Edits to a nanobody designed against the Spo0A C-terminal domain-containing protein

The target was the sporulation initiation factor Spo0A C-terminal domain-containing protein from Lachnospiraceae.

Target sequence: MDEIHKLLWRIGLRPNYVGYHYLAYAIKLVTEDETYLFNVTKRLYPEIASHSGTKVKNVERAIRSLITNYWDQFGGSYLSHLFGCPIVTKPYTREFIAILANILKLNTYV

Starting nanobody, numbered sequentially along the chain: QVKLEESGGGSVQTGGSLRLTCAASGRTDSLRIMGWFRQAPGKEREFVSGISWSGGNAGYADSVKGRFTISRDNAKNTVDLQMNSLKPEDTAIYYCAASEFSFFENSEPFKTYWGQGTQVTVSS

Predicted structure:
């Protein structure tokens, strides 16, 4: 069972969202190599786009749109609880991916 | 770097009000959020309230909702915490915090900047 998909479902994301699978793969790459967060536009998004057979702009747009829809629907309260730190405003894409990767890292030790 | 200076702390009776102010100076153009934490004797530091630098979003700990209001003054580069209906359990050192990220976190690479703290004492 994929822990990334469990987390995404737990916070209310579903595979019917445009960008769901891009986000899931982004989280996988970042949990394997955190240096992807230093170069999202030159490394992370191109790797996702290559893996998914799509353009980098499609990846960027789809993930950003998903985060905006998530934030508009749910806000940050539950995500702050899982993260263990207060999230005050809508995260940028890099930040959202980092938050979810960190939650998975914490759950690995539990 | 970023320097945070708190003011407005002091002593009040139960049911009273105080207003804390935090002024940010230095390289503030990269800040995303500011807020307040507090630490009572023998307890861990806890989140009180936070606000986006753009001023659109504010968050509160459950223990202060409805009593405390956070606001930002764009003209003065300050964040205020209006504390009403104060209780003895609000007694703590209140710390201003700022972050270049959408969240407060002290672990690398996420750095939170901290003020020196200001004492708030609420007597019975």
């Amino acid at each position: 069972m994929d822990e990334i998909h469990k987390l995404l479902w737990r916070i209310g994301l579903r595979p019917n969202y445009v960008g769901y699978h891009y986000l899931a793969y982004a989280i996988k790459l970042v949990t394997e190599d955190e240096t992807y967060l230093f170069n999202v536009t030159k490394r992370l998004y191109p790797e996702i786009a290559s893996h998914s057979g799509t353009k980098v702009k499609n990846v960027e747009r789809a993930i950003r749109s998903l985060i905006t829809n998530y934030w508009d629907q749910f806000g940050g309260s539950y995500l702050s609880h899982l993260f263990g730190c207060p999230i005050v405003t809508k995260p940028y894409t890099r930040e959202f991916i980092a938050i979810l990767a960190n939650i998975l890292k914490l759950n690995t030790y539990v | 770097q970023v320097k945070l200076e708190e003011s407005g702390g002091g002593s009040v009776q139960t049911g009273g009000s105080l207003r804390l102010t935090c002024a940010a100076s230095g390289r503030t153009d990269s800040l995303r959020i500011m807020g307040w934490f507090r630490q009572a004797p023998g307890k861990e530091r806890e989140f009180v309230s936070g606000i986006s630098w753009s001023g659109g979003n504010a968050g509160y700990a459950d223990s202060v909702k409805g009593r405390f209001t956070i606001s930002r003054d764009n003209a003065k580069n300050t964040v205020d915490l209006q504390m009403n209906s104060l209780k003895p359990e609000d007694t703590a050192i209140y710390y201003c915090a700022a972050s270049e990220f959408s969240f407060f976190e002290n672990s690398e690479p996420f750095k939170t900047y901290w003020g020196q703290g200001t004492q708030v004492t609420v007597s019975s």

All structures and outcomes were obtained by computation, and none was measured experimentally.

1. For the E100R/F101Y mutant in CDR3, binding was expected to be weaker than that of the starting nanobody, the initial template. Binder F101 had rested against target E95, which binder E100 only grazed. The mutant could not be placed reliably on the target, and the effects of the two edits could not be separated.

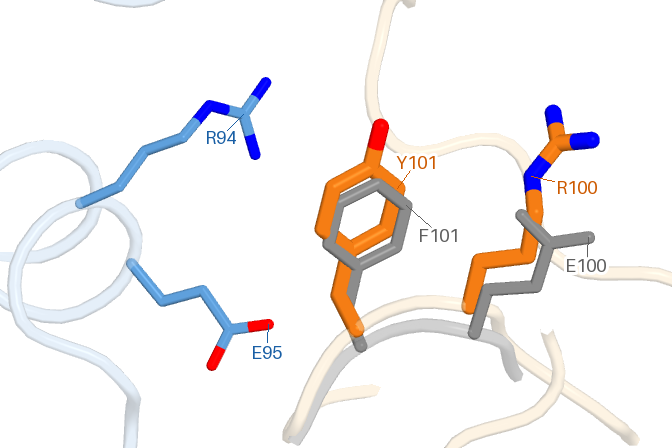
E100R and F101Y are shown near target R94 and E95, with old side chains in gray, new ones in orange and target residues in blue. Dashes in these pictures mark polar contacts in a single prediction; only those that persist from model to model count as bonds in the text.

2. According to the prediction, the CDR3 mutant S102H/F104L bound far worse than the template. Binder S102 and F104 had formed backbone-to-backbone hydrogen bonds with target V88 and P86, respectively. The edits enlarged one side chain and shrank another along this closely paired stretch, and no dependable binding mode emerged.

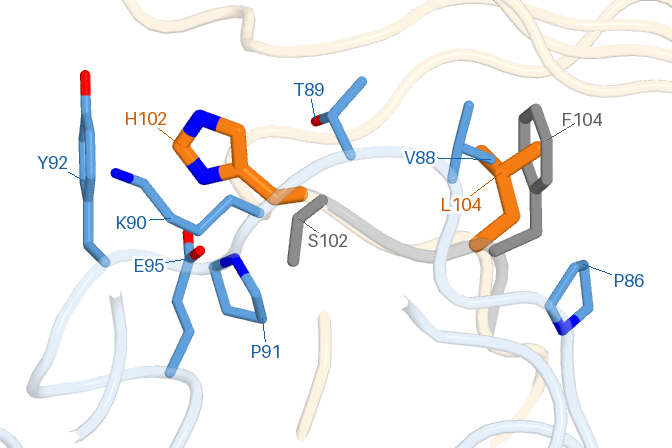
S102H and F104L are shown with target P86, V88, T89, P91 and E95.

3. The S102I/F103Y mutant, also in CDR3, came out far below the template in predicted binding. Binder S102 had hydrogen-bonded to target E95, while F103 lay against the hydrophobic target residues F83, I87 and I99. Isoleucine removed a hydroxyl near a carboxylate, and tyrosine added one near a nonpolar patch. Either could have been costly, but the new contacts were too uncertain to tell.

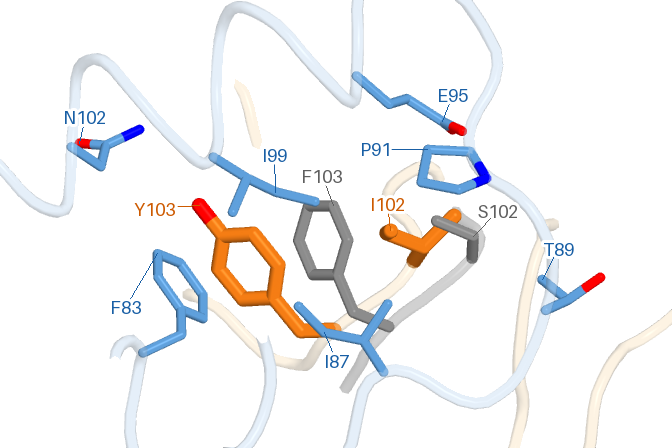
S102I and F103Y are shown with target F83, I87, T89, P91, E95 and I99.

4. By the model's reckoning, the I51L/F104L mutant was a far weaker binder than the template. Binder I51 in CDR2 had made only marginal contact with target V88, whereas the F104 ring covered both P86 and V88. This made F104L the likelier cause, although the pair did not isolate it and gave no trustworthy complex.

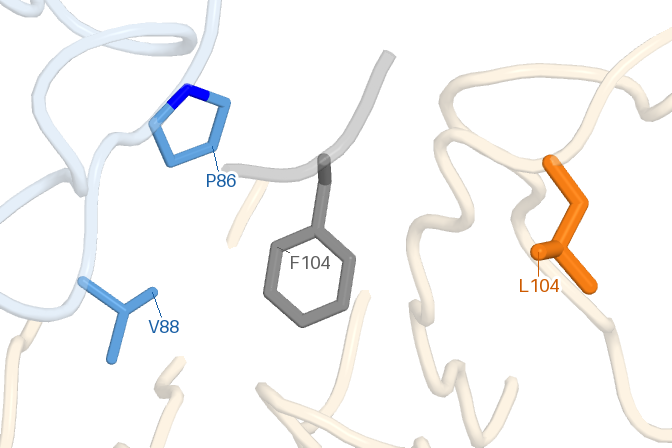
F104L is shown with target P86 and V88, with the mutant superposed on the template's pose.

5. For the CDR3 mutant S102H/F110L, binding was expected to be far weaker than the template's. Binder S102 had fitted against target T89 and P91, and F110 against target A98. Histidine may have crowded the serine's site, but the mutant's placement was unresolved and a contribution from F110L could not be excluded.

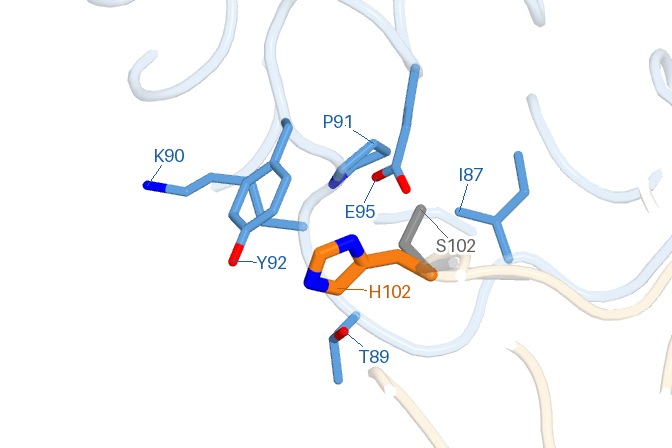
S102H is shown with target I87, T89, K90, P91, Y92 and E95.

6. According to the prediction, the single CDR3 mutant F101L bound far worse than the template. The binder's phenylalanine had lain against target E95, and with leucine the model found no convincing arrangement. Because leucine is also hydrophobic, the result suggested that the size or flat face of the ring mattered.

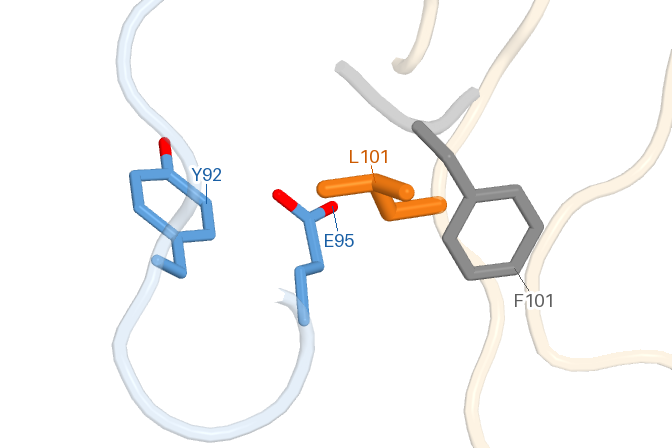
F101L is shown with target Y92 and E95, with the mutant superposed on the template's pose.

7. With F104L alone, predicted binding fell far below the template's. Binder F104 had combined packing against target P86 and V88 with a backbone hydrogen bond to P86. The leucine's contacts could not be established, but a branched side chain presumably replaced the ring poorly against proline. This edit was sufficient for a loss like those of mutants 2 and 4.

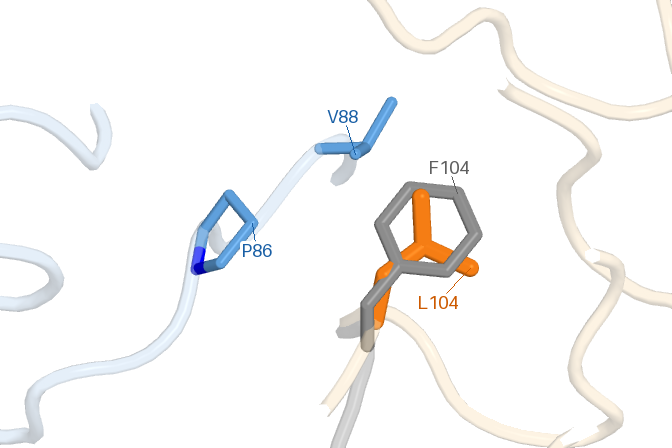
F104L is shown with target P86 and V88.

8. By the model's reckoning, the S102Y mutant was a far weaker binder than the template. The binder's serine had sat among target T89, P91 and E95, and the tyrosine version had no well-defined position on the target. This single edit pointed to a site with room only for a small residue, consistent with the double mutants carrying histidine or isoleucine there.

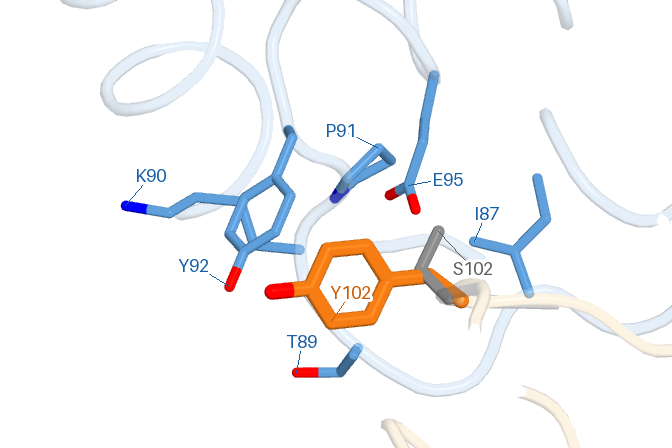
S102Y is shown with target T89, P91, Y92 and E95, with the mutant superposed on the template's pose.

9. For the E105V mutant in CDR3, binding was expected to be on par with the template's. Binder E105 had leaned on target C85, which the shorter valine scarcely reached, and a hydrogen bond from binder N57 to target T89 also disappeared. The negative charge thus seemed dispensable, but the edit was not kept.

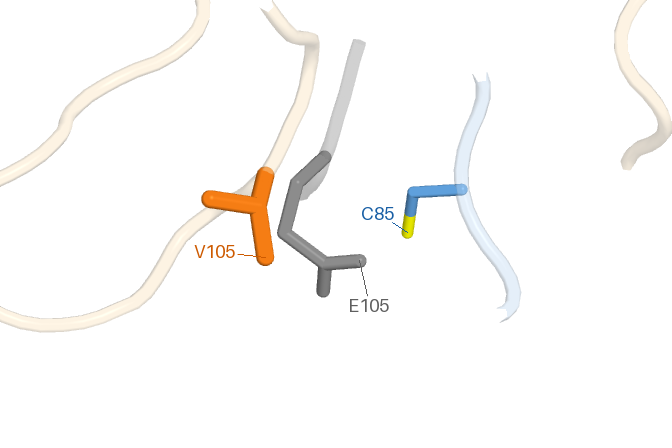
E105V is shown with target C85.

10. According to the prediction, the E105K mutant bound better than the template. The binder's lysine preserved the contact with target C85 and added packing against target F83. Since valine had removed the negative charge without benefit, the gain plausibly came from lysine's long aliphatic chain, though its positive charge may also have helped. This mutant became the template.

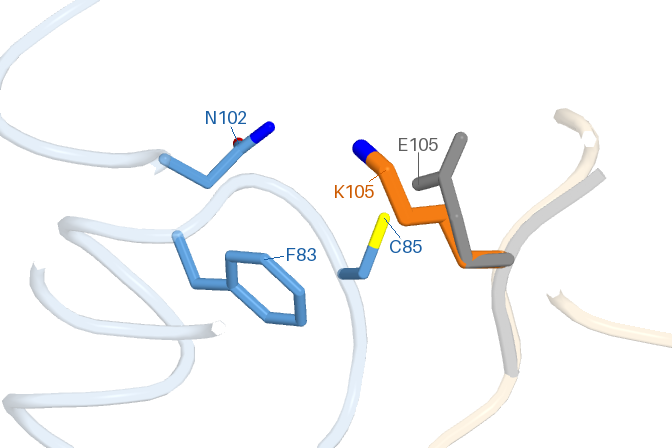
E105K is shown with target F83, C85 and N102.

11. The S52A edit in CDR2 left predicted binding about the same as that of the new template. Binder S52 had only brushed target V88 and T89 in that template, and alanine settled against T89. The hydroxyl apparently contributed little, and the edit was not carried forward.

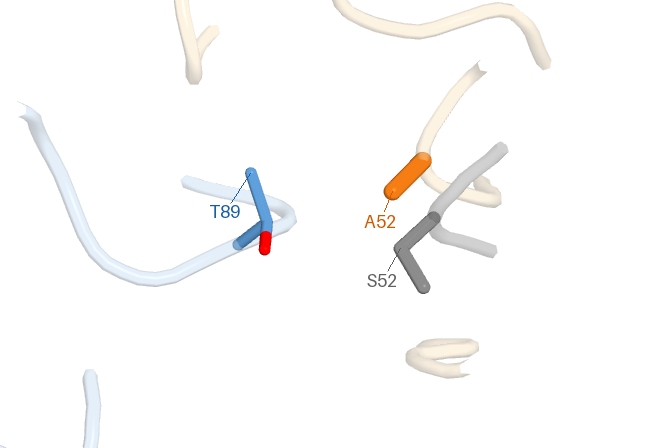
S52A is shown with target T89.

12. By the model's reckoning, the CDR3 mutant E100N/F103W was a weaker binder than the template. Binder N100 grazed target E95 as the glutamate had, and W103 met the same target residues as F103, namely F83, I87, E95 and I99. However, neighboring binder F104 lost its packing against target P86. The larger ring may have disturbed the loop, although this pair did not isolate it.

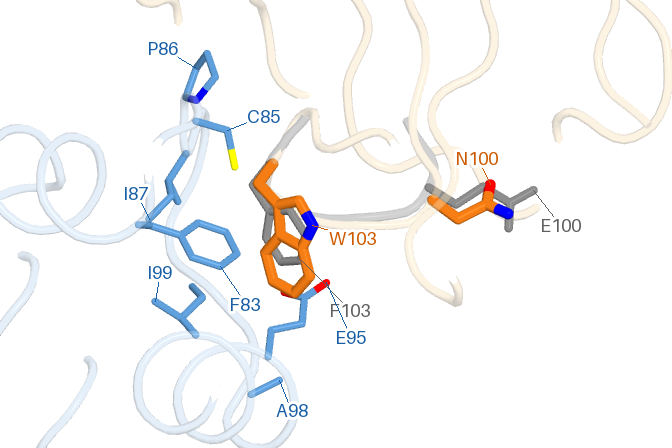
E100N and F103W are shown with target F83, P86, I87, E95 and I99.

13. For the G50D mutant in CDR2, binding was expected to be weaker than the template's. Aspartate, like glycine, hardly contacted target V88, but the nanobody shifted. Binder R32 lost its hydrogen bond to the target K90 backbone and its salt bridge with E95, and approached the like-charged target R94. Binder I33 also left target V88. These changes apparently outweighed new packing of binder F101 against R94 and a hydrogen bond from binder K105 to the target F83 backbone.

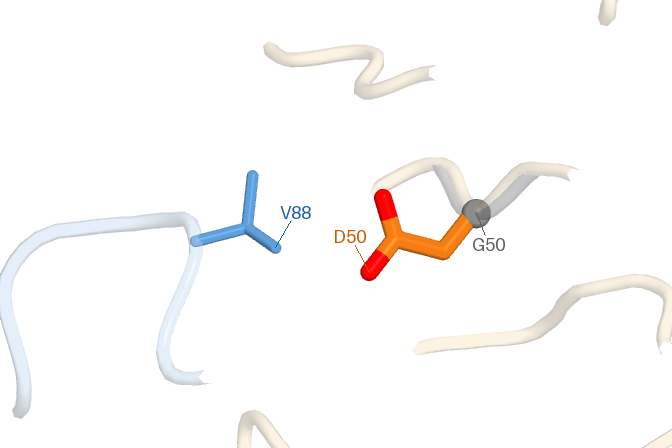
G50D is shown with target V88, with the template superposed on the mutant's pose.

14. According to the prediction, the single mutant F103W bound worse than the template. Tryptophan again retained the contacts with target F83, I87, E95 and I99, but this time binder K105 lost its packing against F83. Both tryptophan mutants thus gave up a nearby contact, suggesting that the indole was too bulky for its neighbors to stay seated.

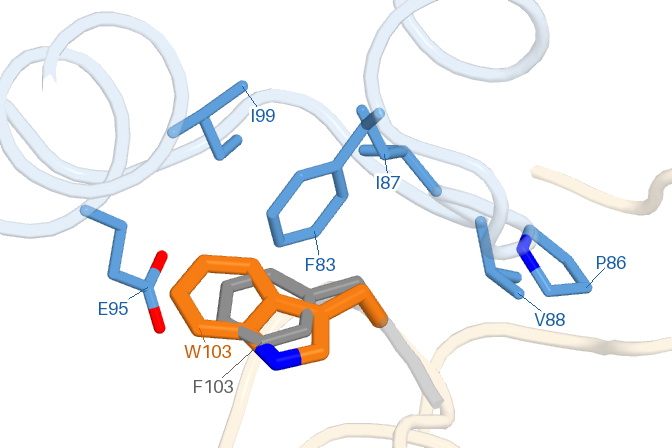
F103W is shown with target F83, P86, I87, V88, E95 and I99.

15. The R32M/E100H mutant fared far worse than the template in predicted binding. Binder R32 in CDR1 had bridged to the charge of target E95, hydrogen-bonded to the K90 backbone and lain against Y92, while binder E100 was peripheral. Methionine could supply neither polar interaction, making it the likelier cause, but the edits were not separated and the modelled complex was unreliable.

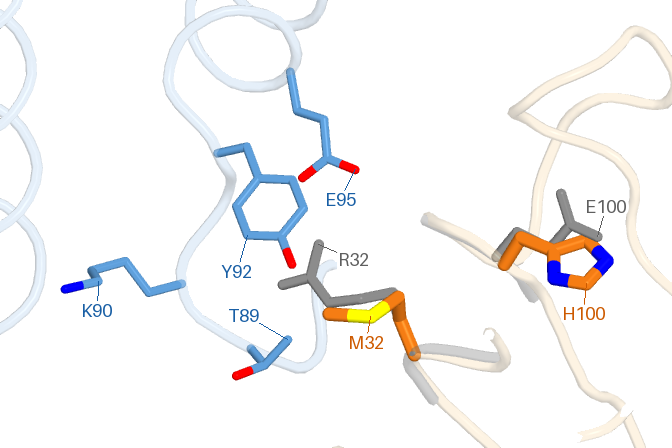
R32M and E100H are shown with target T89, K90, Y92 and E95, with the mutant superposed on the template's pose.

16. By the model's reckoning, the R32E mutant was a far weaker binder than the template. No credible binding geometry was obtained. Reversing the binder's charge here probably turned the attraction to target E95 into repulsion, and it removed the hydrogen-bond donor for the K90 backbone.

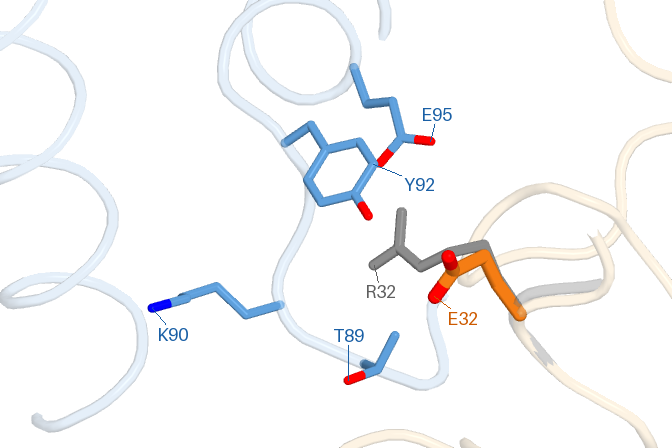
R32E is shown with target T89, K90, Y92 and E95, with the mutant superposed on the template's pose.

17. For the R32K mutant, binding was expected to be weaker than the template's. The binder's lysine kept the salt bridge with target E95 and the packing against Y92, but lost the hydrogen bond to the K90 backbone. The penalty was smaller than for R32E, suggesting that positive charge did part of the work and that arginine's reach and guanidinium group did the rest.

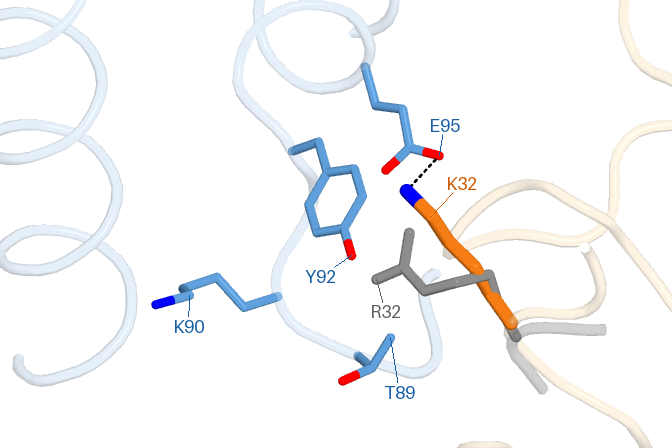
R32K is shown with target T89, K90, Y92 and E95.

18. According to the prediction, the N57G/T112I mutant bound better than the template. In CDR2, binder position 57 gave up its hydrogen bond to target T89, and the backbone of adjacent G56 formed one instead. Binder R32 gained a hydrogen bond to target Y92, and framework residue F47 gained packing against target V88. Binder position 112 in CDR3 had no persistent target contact before or after. Glycine may have let CDR2 settle differently, but neither edit could be credited alone. Both were kept.

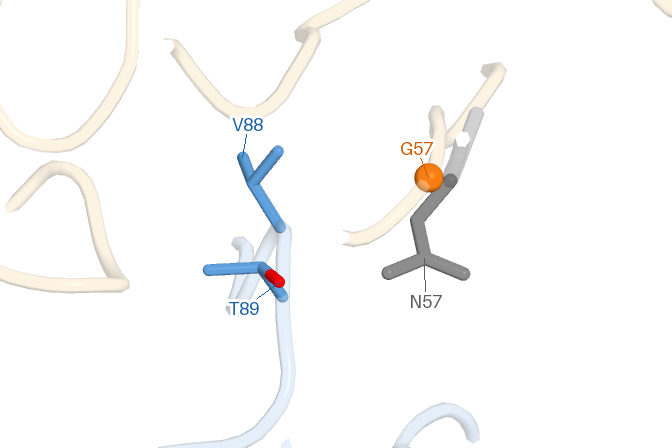
N57G is shown with target V88 and T89.

The best design overall was mutant 18, carrying N57G, E105K and T112I. It was predicted to bind far better than the starting nanobody, and its interface was modelled with confidence.

Final sequence: QVKLEESGGGSVQTGGSLRLTCAASGRTDSLRIMGWFRQAPGKEREFVSGISWSGGGAGYADSVKGRFTISRDNAKNTVDLQMNSLKPEDTAIYYCAASEFSFFKNSEPFKIYWGQGTQVTVSS

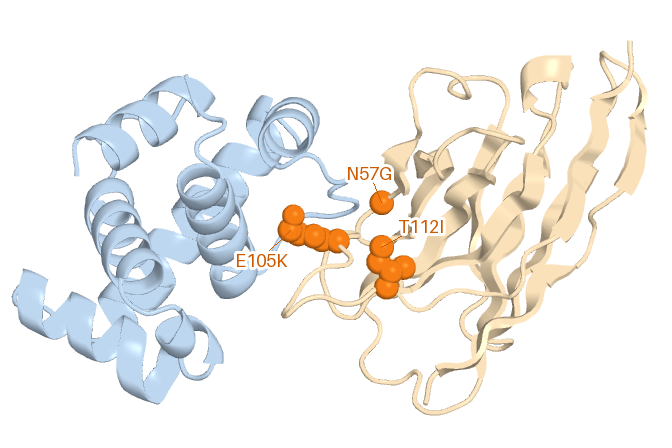
The final complex is shown with the target in pale blue, the binder in pale orange and the edited positions N57G, E105K and T112I as orange spheres.

The predictions favored a binder whose CDR3 backbone paired with target P86 and V88 through positions 104 and 102. Along this loop they preferred phenylalanine at 101 against target E95, a small serine at 102 hydrogen-bonded to E95, phenylalanine at 103 against target F83, I87 and I99, and phenylalanine at 104 over P86 and V88. Lysine at binder position 105 extended the packing across target F83 and C85. In CDR1, arginine at 32 was favored for engaging target K90, Y92 and E95 together, while hydrophobic binder residues I33 and F47 lay against target V88. CDR2 tolerated alanine at 52, and glycine at 57 was favored in combination with isoleucine at 112 in CDR3. The predictions argued against leucine at binder position 101 or 104, bulky residues at 102, tryptophan at 103, aspartate at 50, and replacing R32, especially with an acidic residue.